Minibinder mutations against a bacterial HTH LysR-type domain-containing protein

The surface that the binder covered consisted of an exposed β-strand near the target's N-terminus and the largely hydrophobic face of a neighbouring helix. The target was a bacterial HTH LysR-type domain-containing protein, and the binder was a 69-residue minibinder. All structures were modelled, and each mutation's effect was inferred from computation rather than measured.

Target sequence: MREFVMDLKVKWWLEKDGGLVLGKGRCMLLEAIDQQGSLREAARICGISYRAAWGKLRASEERLGEALAKSQPGKRGMKITPRARQLLKVFHSIDQKLEEATAAIVKKSLEE

Starting binder: MKSLSYRVEISVVITDPGFEIIVEVEVTDDDGNTATLRKKRNVFDPGKLVDEVVKLAAEALREMIEEAK

Co-folded model of the target and the binder:
């Protein structure tokens, strides 16, 4: 058999009570907050409005029942929580392992 | 020669206690024909979540590729 072309797209997310808690977009937002220390700058990087970024963050926190980012008292800026950092590590681990496993499966199928 | 497109969607549901992993794999051919496979697994140990997600997704994808041949 000659070859056949294969395209693969993988998407995954965390949910609770029928609502999104975290997916790729919200993980990118949390990472941007971690890097910039500012929700406004993180929103800019993610290509969404400041208000949309607030809404997405608060929706995830409400569903999870835990804070993911906090304003710093007496200062401008925002900091992700240890819980958010833990969730980011889990998401990165899943992303990496999924990519490795799915790529290996596709490669093997192309070998006939 | 046949061109196939695969889409793997994975939902990890917090169920208190534990998690439910739902994997759906869809294959589409050049003519727009589709087939779908869905697998579920409950995981109670948070320390095993990452490995179980990857394992179930890989199992589902591998099975769909074999069925599409």
């Amino acid at each position: 058999m000659r070859e056949f072309v294969m395209d693969l797209k993988v998407k995954w997310w965390l949910e609770k009570d029928g609502g999104l808690v975290l997916g790729k977009g919200r993980c990118m937002l949390l990472e941007a907050i971690d890097q910039q220390g500012s929700l406004r700058e993180a929103a800019r990087i993610c290509g969404i409005s400041y208000r949309a970024a607030w809404g997405k963050l608060r929706a995830s926190e409400e569903r999870l029942g835990e804070a993911l980012a906090k304003s710093q008292p007496g200062k401008r800026g925002m900091k992700i929580t240890p819980r958010a950092r833990q969730l980011l590590k889990v998401f990165h681990s899943i992303d990496q392992k999924l990519e490795e496993a799915t790529a290996a499966i596709v490669k093997k199928s192309l070998e006939e | 020669m046949k061109s196939l497109s695969y889409r793997v969607e994975i939902s990890v549901v917090i169920t208190d206690p534990g998690f439910e992993i739902i994997v759906e794999v869809e294959v589409t051919d050049d003519d727009g024909n589709t087939a779908t496979l869905r697998k579920k697994r409950n995981v109670f140990d948070p320390g095993k979540l990452v490995d179980e997600v990857v394992k179930l997704a890989a199992e589902a994808l591998r099975e769909m590729i074999e069925e599409a041949k």

In the starting model, the binder's first strand paired with the target strand through backbone hydrogen bonds, while its helix lay against the target helix. Each round mutated the working design, meaning the best design so far. Residues below belong to the binder unless marked as the target's.

1. Y6E with I10R was predicted to diminish binding. Tyr6 and Ile10 had both paired with the target strand, and Ile10 had rested against target Trp12 and Leu98. Neither replacement held a stable contact, and the binder adopted a different pose. Charged side chains probably suited this nonpolar seam poorly, though the two effects were not separated.

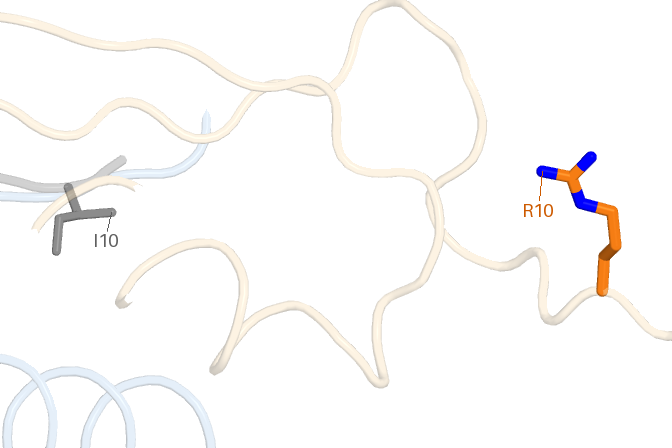
I10R, with the old binder overlaid on the new pose and no target residue near enough to draw; close-ups show old side chains in gray, new ones in orange and target residues in blue. Dashes in these pictures mark polar contacts in a single prediction; the text goes by what most predictions agree on, which may be fewer bonds.

2. Computed binding went up with K2R and E9D, and both entered the working design. Arg2 grazed target Glu3 and Phe4, where Lys2 had grazed target Phe4 and Val5. The shorter Asp9 lay against target Trp13, as Glu9 had. These small differences did not explain the gain.

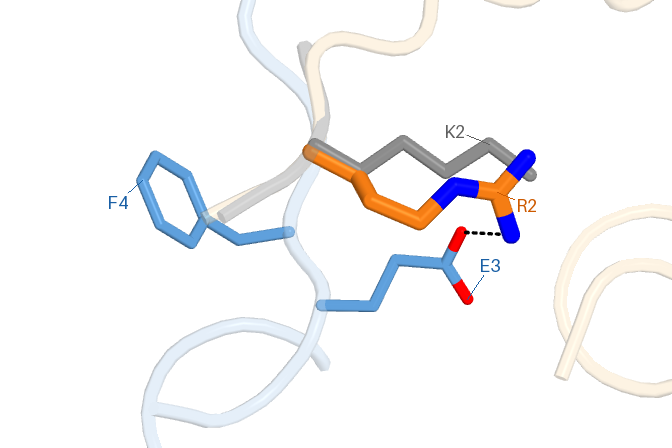
K2R beside target Glu3 and Phe4.

3. Y6E and K69T had a negative predicted effect and were dropped. Glu6 kept the backbone bonds to target Asp7 and Lys9 but replaced an aromatic ring with a charge beside target Leu8. Thr69 touched target Met1 and Phe4, giving up the salt bridge from Lys69 to target Glu112. Either change could have been costly.

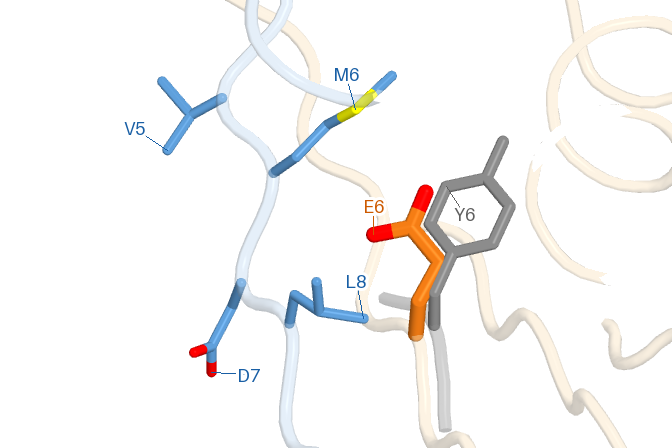
Y6E with target Val5, Met6, Asp7 and Leu8.

4. R7W plus V50N made the design less likely to bind, by the model. Trp7 leaned on target Lys9, which Arg7 had only brushed. Val50 had touched target Ser93 and Ile94, whereas Asn50 kept only the latter. Reduced contact with the target helix may have contributed.

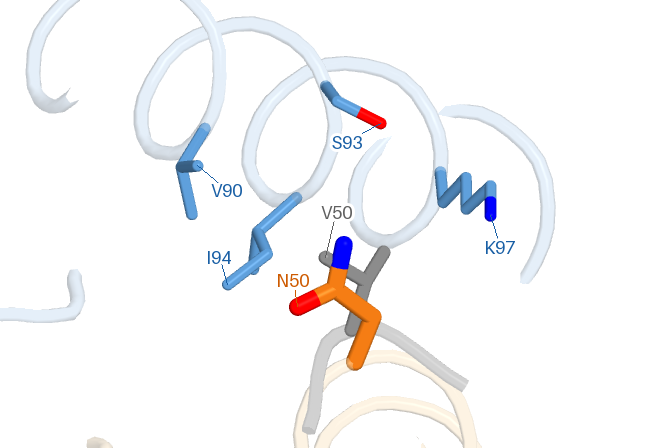
V50N with target Val90, Ser93, Ile94 and Lys97.

5. With R7Y and V53A, computed binding fell sharply. Tyr7 settled against target Lys9, while the small Ala53 lost the contact Val53 had made with target Ile94. Poorer hydrophobic packing between the helices was a plausible cause, although a penalty for an aromatic residue at position 7 could not be excluded.

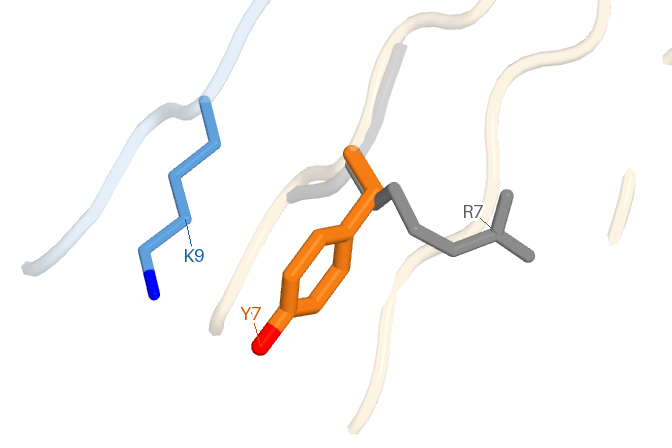
R7Y beside target Lys9.

6. I10W and D51E were predicted to diminish binding greatly. Trp10 kept the isoleucine's contacts and added target Ile94, but nearby Val12 lost target Trp12 and Ser11 lost its hydrogen bond to target Glu15, suggesting crowding. Glu51, despite its unchanged charge, did not preserve the salt bridge from Asp51 to target Lys97.

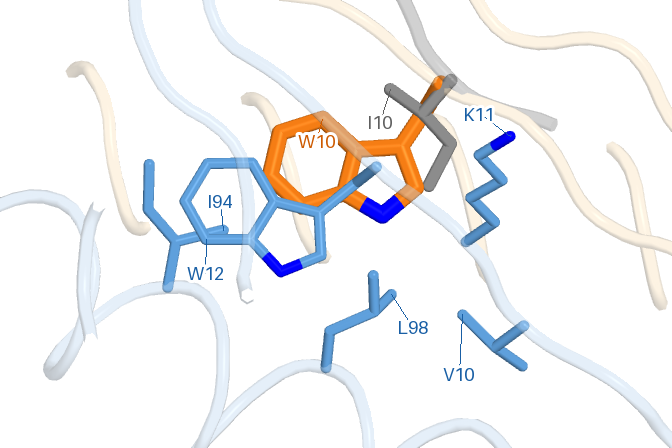
I10W among target Val10, Trp12, Ile94 and Leu98.

7. The predicted effect of V12F with I14L was strongly negative. Phe12 reached beyond the valine's partners, target Trp12 and Leu14, to target Phe91 and Ile94. Leu14 retained the contacts of Ile14, while Ser11 lost its hydrogen bond. The ring may have been too bulky for the space, despite touching more of the target.

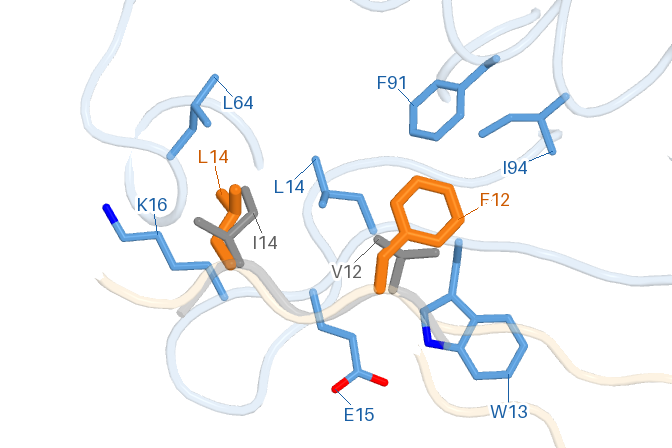
V12F and I14L with target Leu14, Lys16, Phe91 and Ile94.

8. S3H and S11G left computed binding about the same and were not kept. His3 gained a contact with target Val5. Gly11 lost the serine's hydrogen bond to target Glu15 and most of its contact with target Trp13. The hydroxyl therefore seemed dispensable, unless the histidine compensated.

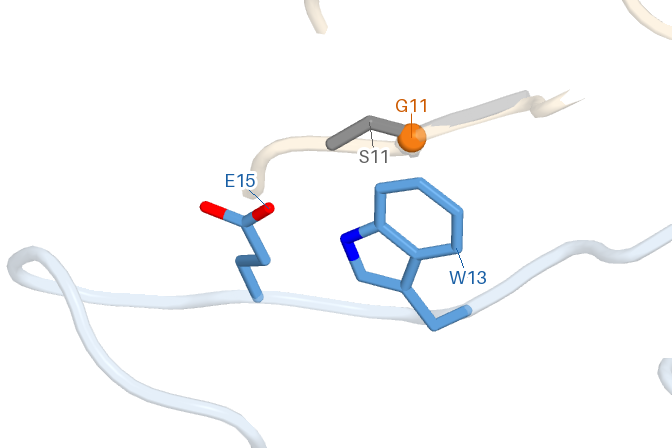
S11G beside target Trp13 and Glu15.

9. R2M with V50I had an essentially neutral predicted effect, so the working design stood. Met2 formed backbone hydrogen bonds with target Glu3 and Val5, which Arg2 had lacked. Ile50 stayed on target Ile94 and traded target Ser93 for target Val90 and Lys97. The added contacts brought no evident net benefit.

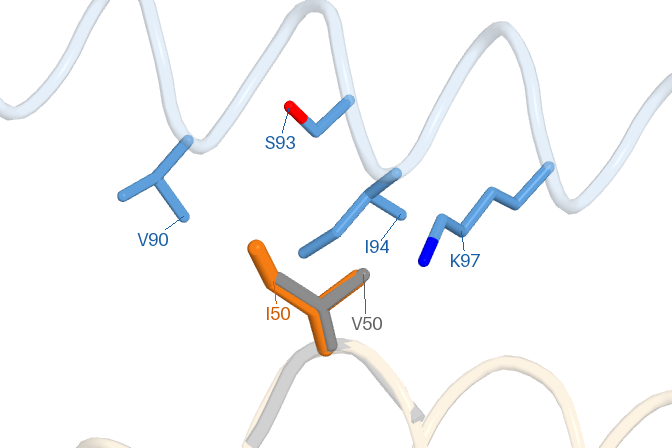
V50I with target Val90, Ser93, Ile94 and Lys97.

10. By the model, Y6I and V12H made binding far less likely. Both positions lost their strand pairing and nonpolar contacts. The binder shifted, bringing Gly18 to target Asp17 and Phe19 to target Leu14 and Lys16. The larger, more polar histidine may have fitted the valine's site poorly, but Ile6 could have shared the blame.

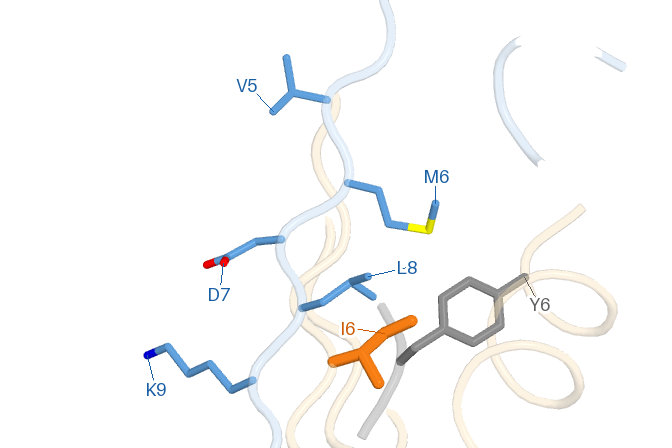
Y6I along the target strand from Val5 to Lys9.

11. Computed binding dropped steeply with S11F and V12F. Phe11 stayed against target Trp13 but could not make the serine's hydrogen bond. Phe12 again extended to target Phe91 and Ile94. A second large loss involving Phe12 strengthened the inference that this position needed a compact side chain, though V12F was not tested alone.

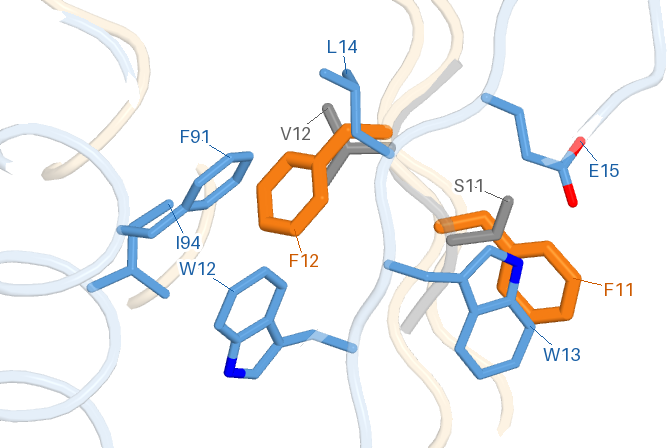
V12F and S11F with target Trp12, Trp13, Phe91 and Ile94.

12. L4M and D9F left the design about as likely to bind, by the model, and were not carried forward. Where Leu4 had made only glancing contact, Met4 met target Phe4 and formed backbone bonds with target Val5 and Asp7. Phe9 touched target Trp13, as Asp9 had. Arg7 drew close to target Lys9, and repulsion between them may have offset any gain.

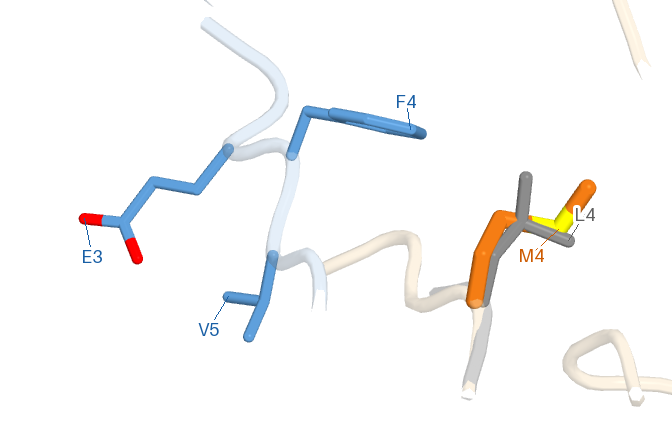
L4M near target Glu3, Phe4 and Val5.

13. S11P together with I14R was predicted to diminish binding severely. The pose changed: Pro11 left target Trp13 and Glu15 and merely skimmed target Arg83, while Arg14 lost the isoleucine's hold on target Leu14, Glu15 and Lys16. Proline may have distorted the pairing strand, and arginine may have been a poor match for the hydrophobic site.

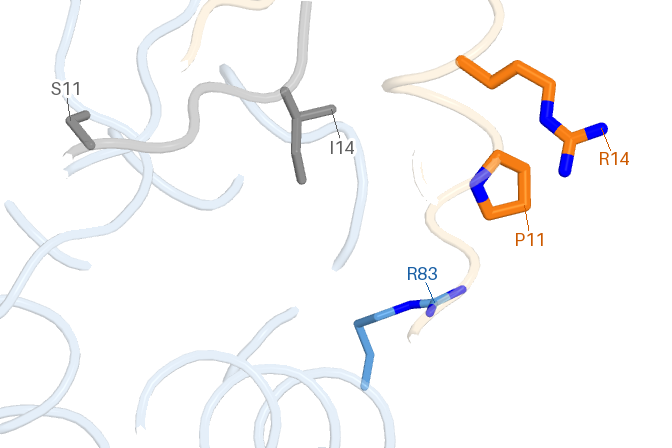
I14R and S11P with target Arg83, the old binder overlaid on the new pose.

14. For S11T and D51N, the predicted effect was negative. Thr11 still contacted both of the serine's partners, but its hydrogen bond moved from target Glu15 to target Trp13. Neutral Asn51 scarcely reached target Lys97. Leaving that lysine without its salt bridge seemed the likelier cause.

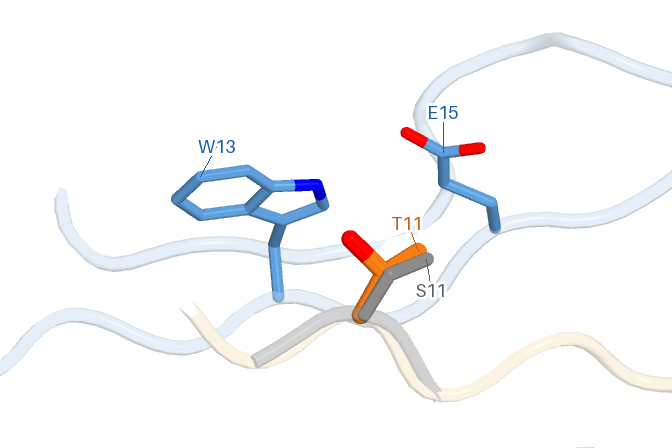
S11T beside target Trp13 and Glu15.

15. Computed binding went down with D9N and I14N. Asn9 remained against target Trp13. Asn14 kept the backbone bond to target Glu15 and the contact with target Lys16, but lost target Leu14. A polar amide was probably a poor substitute for isoleucine beside that leucine.

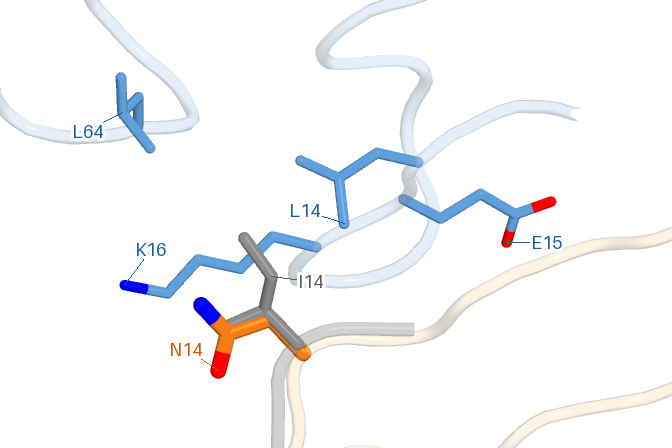
I14N with target Leu14, Glu15, Lys16 and Leu64.

16. A design carrying V8D and D16Q was less likely to bind, by the model. Val8 had touched target Val10 and paired with target Lys9 and Lys11, whereas Asp8 found no lasting partner and the pose changed. Gln16 gave up the salt bridge to target Lys16. A charge within the hydrophobic seam and the lost ion pair could both have mattered.

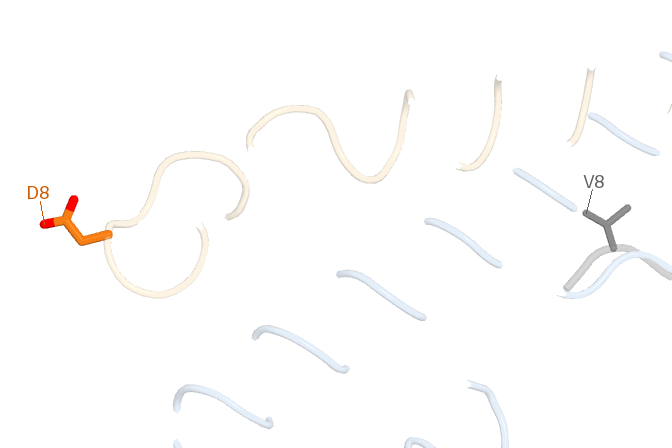
V8D, with the old binder overlaid on the new pose and no target residue near enough to draw.

17. S11A and V50E were predicted to boost binding, and both joined the working design. Ala11 stayed against target Trp13 without the serine's hydrogen bond. Glu50 preserved the valine's contacts with target Ser93 and Ile94, added a hydrogen bond to that serine, and took over the salt bridge to target Lys97 from Asp51. Its ability to combine packing with polar bonds probably helped, although neither mutation was isolated.

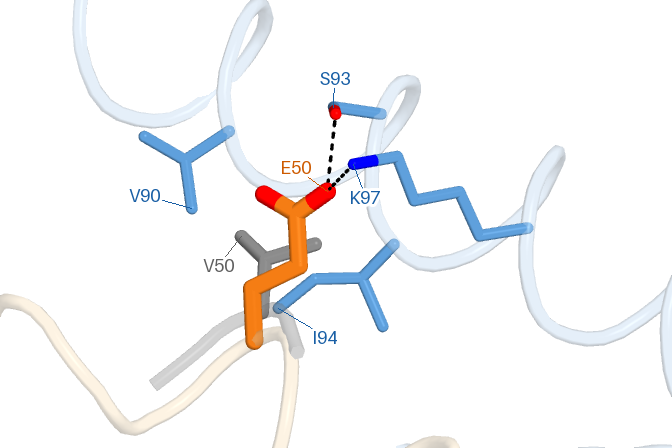
V50E with target Val90, Ser93, Ile94 and Lys97.

The best design overall came from round 17 and carried K2R, E9D, S11A and V50E. By the model, it was far more likely to bind than the starting design, and its interface was predicted with confidence.

Final binder: MRSLSYRVDIAVVITDPGFEIIVEVEVTDDDGNTATLRKKRNVFDPGKLEDEVVKLAAEALREMIEEAK

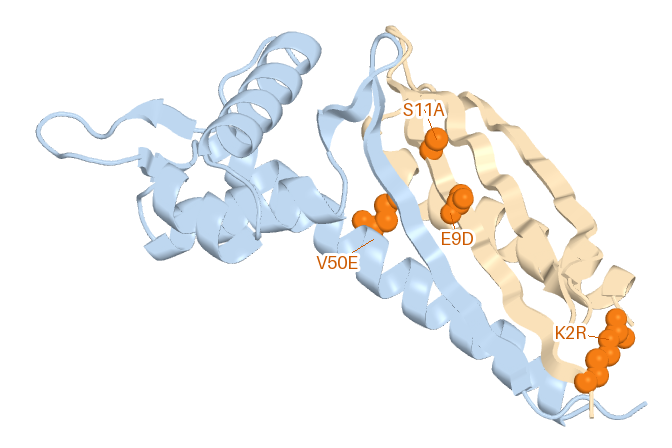
The final complex, with the target in pale blue, the binder in pale orange and the mutated side chains as orange spheres.

The predictions favored an unbroken binder strand, paired through Leu4, Tyr6, Val8, Ile10, Val12 and Ile14 with target residues Val5 to Glu15. The preferred side chains were tyrosine at 6 and compact, β-branched hydrophobic ones at 8, 10, 12 and 14. Positions 2, 3, 4 and 9 appeared more tolerant, and small residues sufficed at 11. On the helix, nonpolar Val53, Val54 and Leu61 covered the patch around target Leu98 and Ile105. Complementary charges lined the rim: Glu50 for target Lys97, Asp16 for target Lys16 and Lys69 for target Glu112.

Because mutations came in pairs, the individual cautions remained inferences. The predictions argued against charged or polar replacements along the strand's hydrophobic face, aromatic residues at 7, 10 or 12, proline at 11, a smaller side chain at 53, and removing a rim salt bridge without replacing it.